Biochemist: Which surface does this antibody Fv cover on its target, the metal binding domain of Ada from Bacteroidota?

The target sequence is: MIKHADIGSPSFTTSRKLKQMIDDQWVKYGGNAKLKIYGTLQCASGKRMKAMNRVFFSSEQEAVAHGFRPCGHCMRDAYLKWKTRKEIIPKP

The starting antibody is: VH: DVQLVESGGGLVQPGGSRKLSCAASGFTFSSSEMHWVRQAPEMGLEWVAYITGKEGKAYYGDTVKGRFTISRDNPKNTLFLQMTSLRSEDTAMYYCARPYYTGGYSAYAFDYWGQGTSVTVSS VL: NIMLTQSPSSLAVSAGERVTMSCKSTQSSIDFWTEKPLLAWYQQKPGQSPKLLIYWASTRASGVPDRFTGSGSGTDFTLTINSVQPEDLAVYYCHQRDADITFGGGTKLEIK

The two are predicted to dock like this:
């Protein structure tokens, strides 16, 4: 899990570094650490979130391991699967 | 101007089938998620199904899953709802609806509704 | 599934009065990037299809008069009509969109 704040303060340099990480496929998913919800980078594109809440993942497995659930809008199939697993493995 | 016009309703027997249509105009239909929402007589609103734009992925409410099929014809700007195994509880006004888009992303609220088409399931 | 409970189920007021109605959800519904509440209000006049009044809990849709105000956050939301007009006779529905897409049971507003 990569926190946006750990990439750098808000700047052109930080935005370019994040874009390079995405282009190199080191980052494939975004998330909100406050809400524990992750989604596709396309779902986050053009939207604003406080940098302190932004996190990034290389895989769905990484996001789930950190206790994040998939977004019900941009990742509806994954959300439905997560909902079934929630019934079998209750969240603490 | 955005317009949504439903058609294909009417009287049908229990266990029967019916296909509803929604003609869309005034927006880029192929890019828009499209929904069916129904309202039984003297009842509230119930979401029925939606279909994504280009990928055409369909999702259903629990009460209709396995019996209804949502589909779209993007070149003809038309949304469909194929209903089968109809029950009396499917009697309703059926609306097609579009999510509102502002600031380049969806507000996940329906700002455009058709006038509806009525389906009556009666023996 | 996320349930929306509206109250009261109906009310009758005189024109010019202030009206409030409640929508309570069993779970918060939020856009995870913007953190905007995904709660909307619709007006349905007799014989008409629903009309969007409020989205993001408190933002008025285009052409909606200033007398309509949405408020609240989390699971508790309110629609207020500051000075009710005769044309406000309708049923008002709240709506939330997360992975579940649900509507409240409605509040019927009558004008005495």
């Amino acid at each position: 899990m990569i926190k946006h704040a750990d990439i750098g303060s808000p700047s052109f340099t930080t935005s370019r570094k994040l874009k390079q990480m995405i282009d190199d496929q080191w980052v494939k998913y975004g998330g909100n650490a406050k809400l524990k919800i992750y989604g596709t980078l396309q779902c986050a594109s053009g939207k604003r979130m406080k940098a302190m809440n932004r996190v990034f993942f290389s895989s769905e497995q990484e996001a789930v391991a950190h206790g994040f659930r998939p977004c019900g809008h941009c990742m509806r199939d994954a959300y439905l699967k997560w909902k079934t697993r929630k019934e079998i493995i209750p969240k603490p | 101007d955005v317009q949504l016009v439903e058609s294909g309703g009417g009287l049908v027997q229990p266990g029967g089938s019916r296909k509803l249509s929604c003609a869309a105009s005034g927006f880029t239909f192929s890019s828009s998620e499209m929904h069916w929402v129904r309202q039984a007589p003297e009842m509230g609103l119930e979401w029925v199904a939606y279909i994504t734009g280009k990928e055409g992925k369909a999702y259903y409410g629990d009460t209709v899953k396995g019996r209804f099929t949502i589909s779209r014809d993007n070149p003809k700007n038309t949304l469909f709802l194929q209903m089968t195994s109809l029950r009396s509880e499917d009697t309703a006004m059926y609306y097609c609806a579009r999510p509102y888009y502002t600031g380049g992303y969806s507000a996940y609220a329906f700002d455009y509704w058709g006038q509806g088409t009525s389906v009556t399931v009666s023996s | 599934n996320i349930m929306l409970t509206q109250s009261p189920s109906s009310l009758a007021v005189s024109a010019g009065e202030r009206v409030t109605m409640s929508c309570k959800s069993t779970q918060s519904s939020i856009d995870f990037w913007t953190e905007k509440p995904l709660l909307a209000w619709y007006q349905q006049k007799p014989g008409q299809s629903p009309k969007l009044l409020i989205y993001w809990a408190s933002t008025r849709a285009s052409g909606v008069p200033d007398r309509f105000t949405g408020s609240g956050s989390g699971t508790d939301f309110t629609l207020t009509i500051n000075s009710v007009q005769p044309e406000d006779l309708a049923v008002y529905y709240c709506h939330q969109r997360d992975a579940d897409i649900t509507f409240g049971g409605g509040t019927k507003l009558e004008i005495k």

Structural biologist: It covers a patch of strands, loops and helices rich in basic side chains. The complexes are modeled, so every binding outcome is a prediction rather than a measurement. Numbering is sequential along each chain. Antibody residues are marked heavy or light, and the rest are the target's.

Biochemist: What happens when we swap light threonine 34 to isoleucine?

Structural biologist: The threonine rests against Lys47. The swap is predicted to improve binding and gives us a new incumbent, the design that later trials build on. Isoleucine touches the same lysine, perhaps suiting its hydrocarbon stem better.

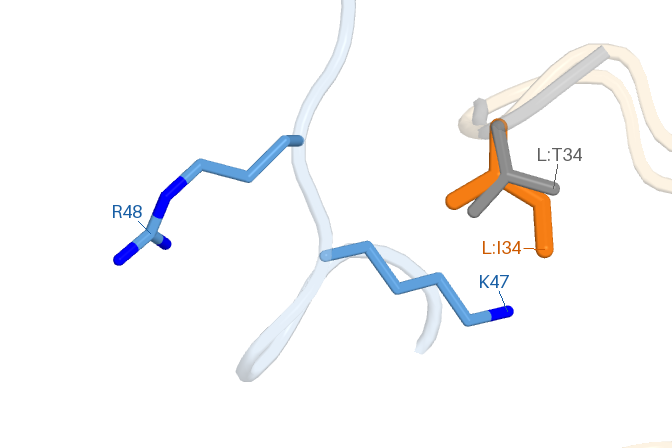
Light threonine 34 to isoleucine near Lys47 and Arg48, with the old side chain gray, the new one orange and target residues blue. Here and below, any dashes link polar atoms that lie close in one sampled model; only those that persist from model to model count as bonds in the text.

Biochemist: And heavy tyrosine 50 to glutamate?

Structural biologist: The tyrosine grazes Arg76. Predicted binding is essentially unchanged, so the incumbent stays. Glutamate forms a salt bridge with Arg76, but repulsion from light Arg97, now close to that arginine, may cancel the benefit.

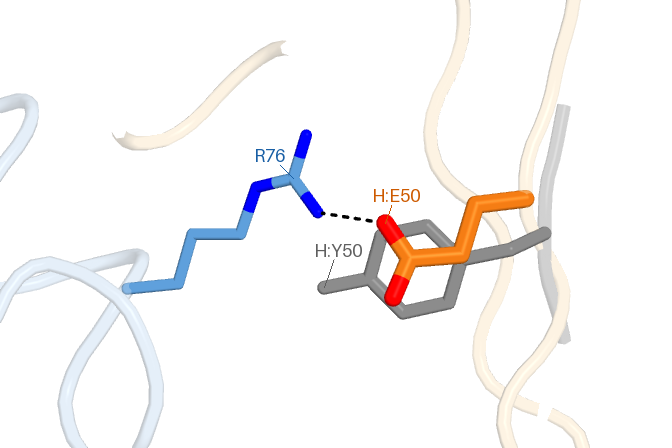
Heavy tyrosine 50 to glutamate, beside target Arg76.

Biochemist: What about light phenylalanine 32 to methionine?

Structural biologist: The ring nestles among Gly31, Asn32, Ile37, Tyr38, Gly39, Met49 and Cys71. By the model, the variant is less likely to bind. Methionine keeps the backbone hydrogen bond to Asn32 but loses Gly39 and Met49, suggesting that it fills the pocket less completely.

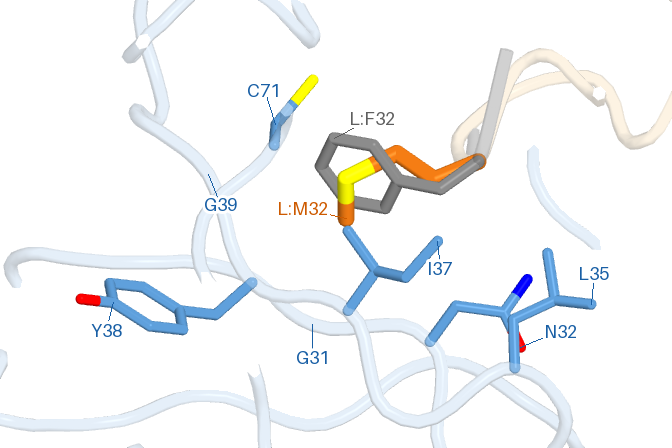
Light phenylalanine 32 to methionine, among target Asn32, Ile37, Tyr38, Gly39 and Cys71.

Biochemist: How does heavy tyrosine 108 to aspartate fare?

Structural biologist: The tyrosine lies against His73 and hydrogen bonds to it. This swap is predicted to impair binding severely. No reliable complex emerges, so the loss of ring packing is only a plausible cause.

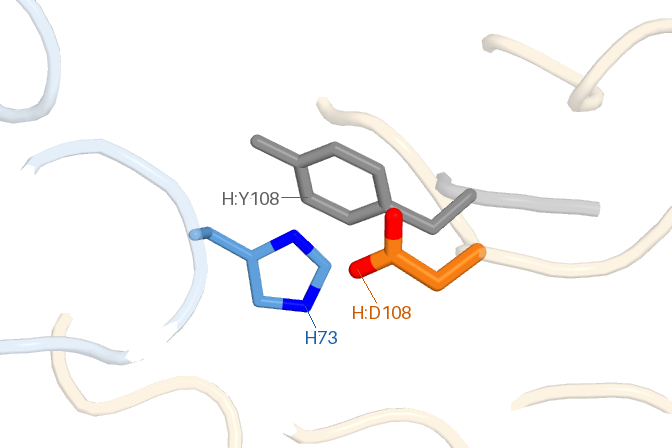
Heavy tyrosine 108 to aspartate, beside target His73.

Biochemist: And heavy tyrosine 108 to isoleucine?

Structural biologist: The same His73 contacts are at stake, and the model makes this variant less likely to bind. Isoleucine finds no lasting contact with the target. Hydrophobicity alone apparently cannot replace the tyrosine's reach and hydroxyl.

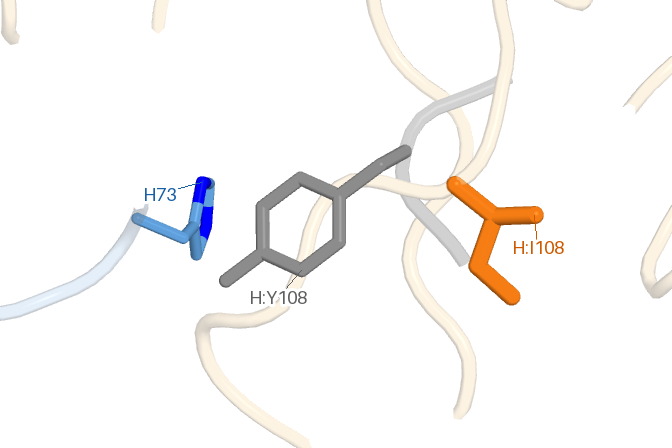
Heavy tyrosine 108 to isoleucine, beside target His73.

Biochemist: Suppose heavy tyrosine 108 to aspartate comes with light alanine 99 to isoleucine?

Structural biologist: The tyrosine holds His73, while the alanine touches Gly72 and Tyr79 and makes a backbone hydrogen bond to Arg76. The pair is predicted to impair binding greatly, leaving no dependable arrangement. The aspartate does that alone, so the isoleucine's effect is unknown.

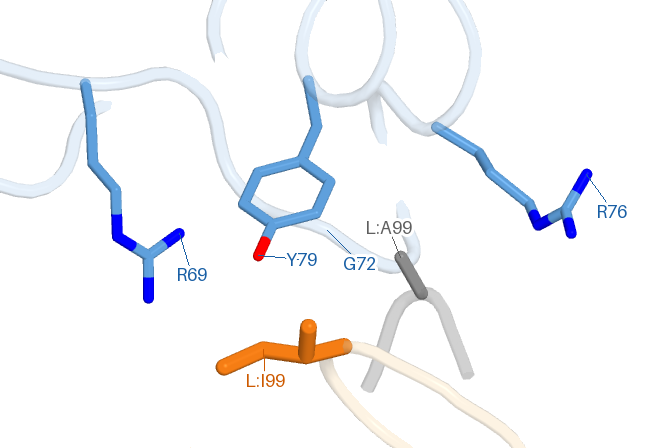
Light alanine 99 to isoleucine, laid onto the earlier design's pose near target Arg69, Gly72, Arg76 and Tyr79.

Biochemist: What of light aspartate 98 to glutamine with light alanine 99 to aspartate?

Structural biologist: The original aspartate pairs with Arg69 and bonds to the Gly72 backbone, and the alanine sits against Gly72 and Tyr79. The variant is less likely to bind, by the model. The new aspartate takes over both polar interactions and glutamine meets Cys71 and His73, but light Glu35 loses its salt bridge to Lys34. That loss may matter, though neither swap can be blamed alone.

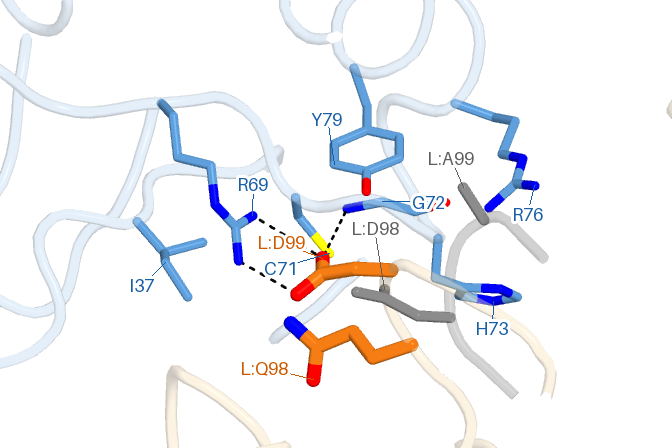
Light aspartate 98 to glutamine and alanine 99 to aspartate, near target Arg69, Cys71, Gly72, His73 and Tyr79.

Biochemist: What does light glutamate 35 to phenylalanine do?

Structural biologist: Besides pairing with Lys34, the glutamate hydrogen bonds to Asn32 and Asn53. Replacing it is predicted to impair binding sharply. The variant cannot be placed with confidence, probably because a nonpolar ring satisfies none of those polar partners.

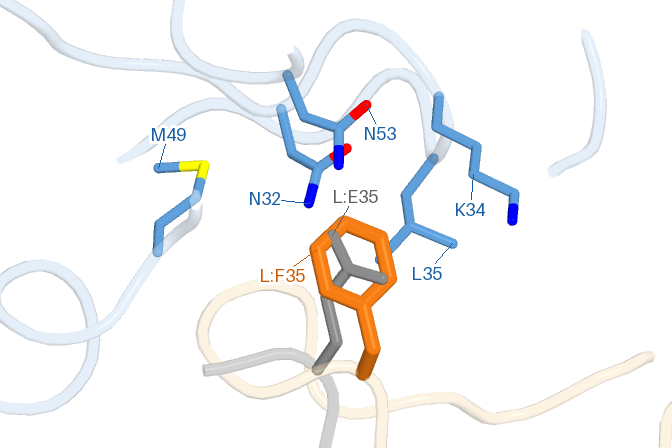
Light glutamate 35 to phenylalanine, near target Asn32, Lys34 and Asn53.

Biochemist: And heavy tyrosine 105 to threonine?

Structural biologist: The tyrosine covers Gly46 and Lys47. The model rates the variant less likely to bind than the incumbent. Threonine keeps only Lys47, so it may be too short to span this surface.

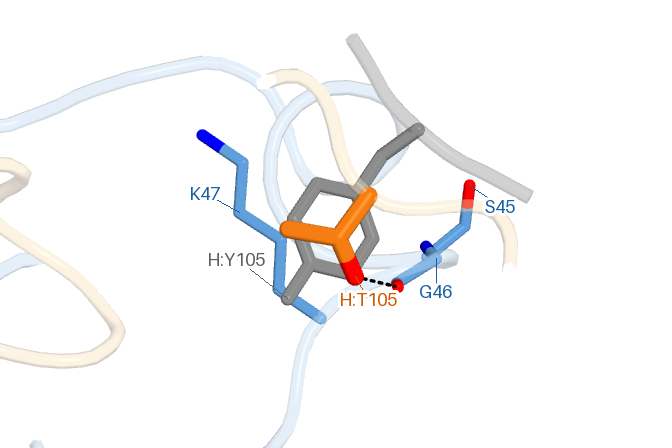
Heavy tyrosine 105 to threonine, near target Ser45, Gly46 and Lys47.

Biochemist: How about light tryptophan 33 to valine?

Structural biologist: The tryptophan spreads over Gly30, Cys43, Ala44, Lys47, Met49 and Arg54. With valine the design is more likely to bind, by the model, and becomes the incumbent. Valine touches Cys43, Arg48 and Met49. Heavy Gly103 and heavy Tyr105 now engage Arg48 too, while some Lys47 contacts disappear. The smaller side chain may make room for the loops to settle around Arg48.

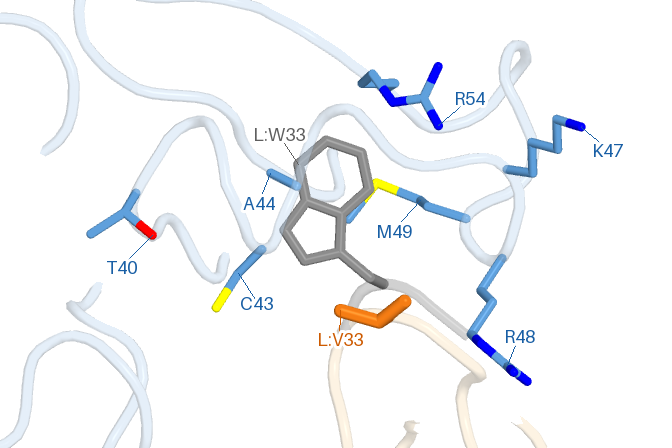
Light tryptophan 33 to valine, near target Cys43, Lys47, Arg48, Met49 and Arg54.

Biochemist: What follows from heavy tyrosine 105 to arginine?

Structural biologist: The tyrosine now leans on Arg48. Predicted binding holds about level, and the incumbent remains. Arginine keeps that contact despite the like charge, suggesting that a long side chain can serve without a ring.

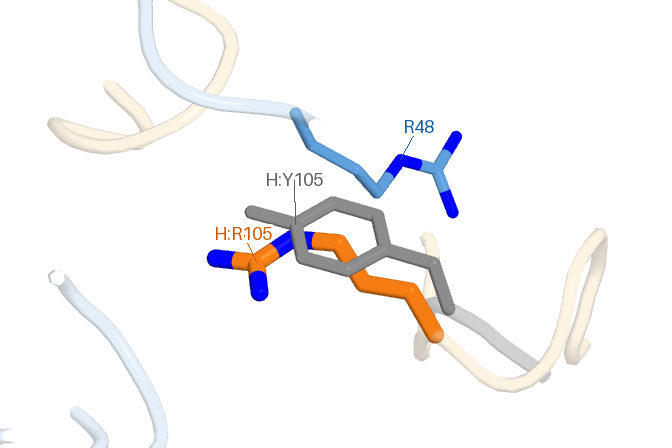
Heavy tyrosine 105 to arginine, beside target Arg48.

Biochemist: And light arginine 97 to leucine?

Structural biologist: The arginine touches His73 and makes a backbone hydrogen bond to it. By the model, the variant is about as likely to bind, and it is not kept. Leucine has no steady target contact, so the contacts do not explain the tie.

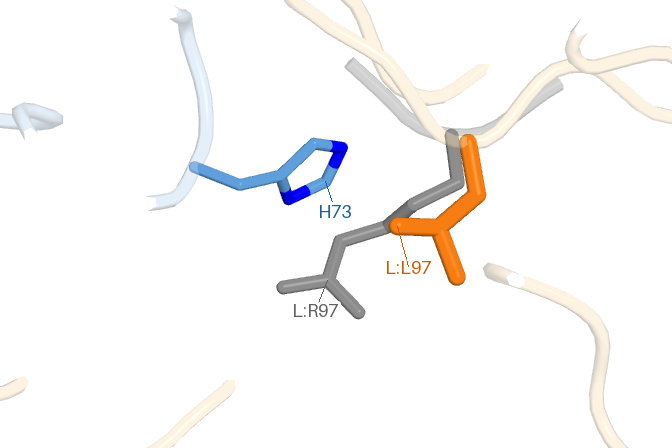
Light arginine 97 to leucine, beside target His73.

Biochemist: What about the trial pairing light isoleucine 30 to tyrosine with light leucine 38 to lysine?

Structural biologist: The isoleucine meets Leu35, and the leucine meets His73. Together the swaps are predicted to impair binding heavily, with no trustworthy complex to inspect. Added bulk or a buried charge could be responsible, but the trial cannot separate them.

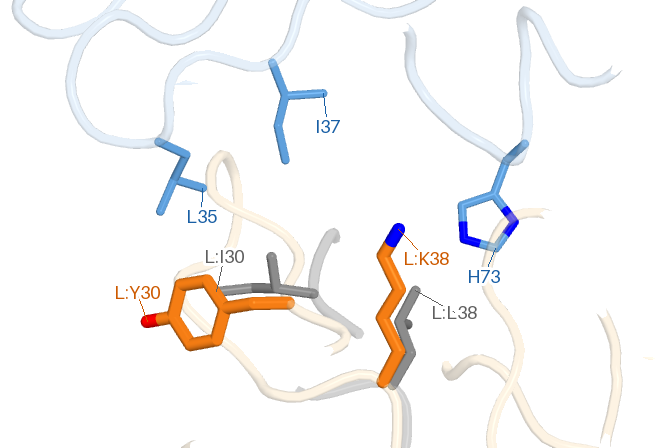
Light isoleucine 30 to tyrosine and leucine 38 to lysine, laid onto the earlier design's pose near target Leu35, Ile37 and His73.

Biochemist: And light phenylalanine 32 to lysine?

Structural biologist: The ring's pocket now includes Cys43, Ala44 and Cys74 alongside Ile37, Tyr38 and Met49. The model finds this variant far less likely to bind and gives it no convincing placement. Burying a charge in that largely nonpolar pocket is probably costly.

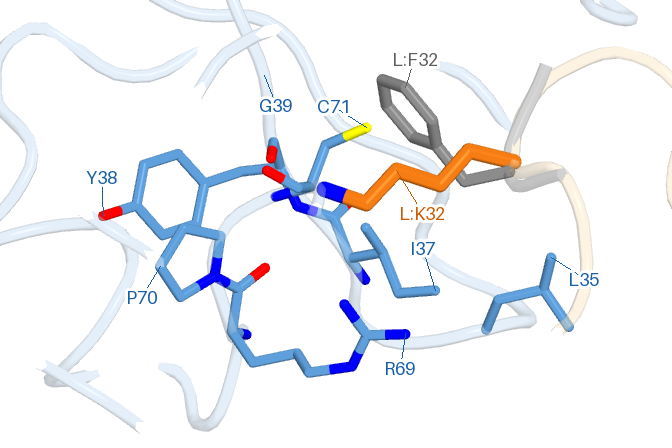
Light phenylalanine 32 to lysine, laid onto the earlier design's pose near target Ile37, Tyr38, Gly39 and Cys71.

Biochemist: How do heavy threonine 102 to glutamate and light aspartate 98 to glutamate fare together?

Structural biologist: The threonine makes a backbone hydrogen bond to Arg48, while the aspartate by now only brushes Arg69, Gly72, His73 and Tyr79. The pair is predicted to improve binding greatly and is kept. Heavy Glu102 just skims Arg48, but light Glu98 forms a salt bridge with Arg69, hydrogen bonds with Gly72 and His73, and rests on Tyr79. Its extra reach is a plausible reason, though neither swap is tested alone.

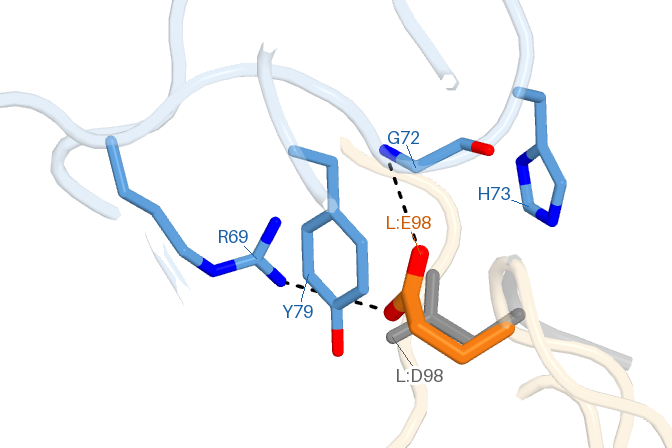
Light aspartate 98 to glutamate, near target Arg69, Gly72, His73 and Tyr79.

Biochemist: Which design comes out best overall?

Structural biologist: The one carrying light Val33, light Ile34, light Glu98 and heavy Glu102. By the model it is far more likely to bind than the start, and its interface is predicted with confidence.

Its sequence is: VH: DVQLVESGGGLVQPGGSRKLSCAASGFTFSSSEMHWVRQAPEMGLEWVAYITGKEGKAYYGDTVKGRFTISRDNPKNTLFLQMTSLRSEDTAMYYCARPYYEGGYSAYAFDYWGQGTSVTVSS VL: NIMLTQSPSSLAVSAGERVTMSCKSTQSSIDFVIEKPLLAWYQQKPGQSPKLLIYWASTRASGVPDRFTGSGSGTDFTLTINSVQPEDLAVYYCHQREADITFGGGTKLEIK

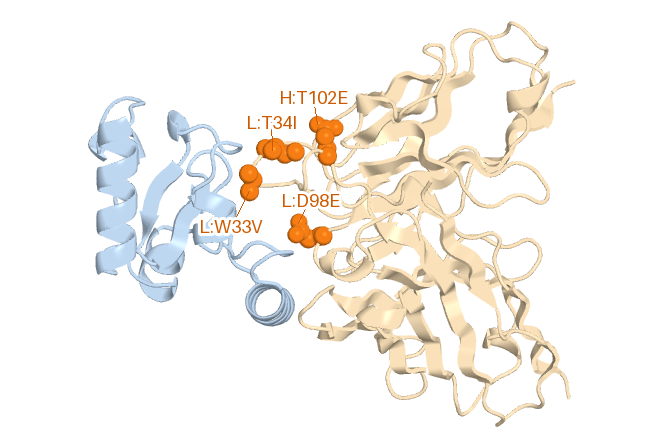
The whole final complex, with the target pale blue, the binder pale orange and side chains that differ from the start as orange spheres.

Biochemist: So what does this target want from a binder?

Structural biologist: The predictions favor three anchors: the ring of light Phe32 in the pocket around Ile37 and Tyr38, the carboxylate of light Glu35 by Asn32, Lys34 and Asn53, and heavy Tyr108 against His73. They also favor branched hydrophobic residues at light 33 and 34 near Arg48 and, as a pair, glutamates at light 98 and heavy 102, the former reaching Arg69. Heavy 105 accepts tyrosine or arginine, and heavy 50 and light 97 each tolerate the one alternative tried.

They argue against replacing the anchors, especially putting a charge where either ring sits or a ring in place of light Glu35. They also disfavor threonine at heavy 105, glutamine at light 98 combined with aspartate at light 99, and tyrosine at light 30 combined with lysine at light 38.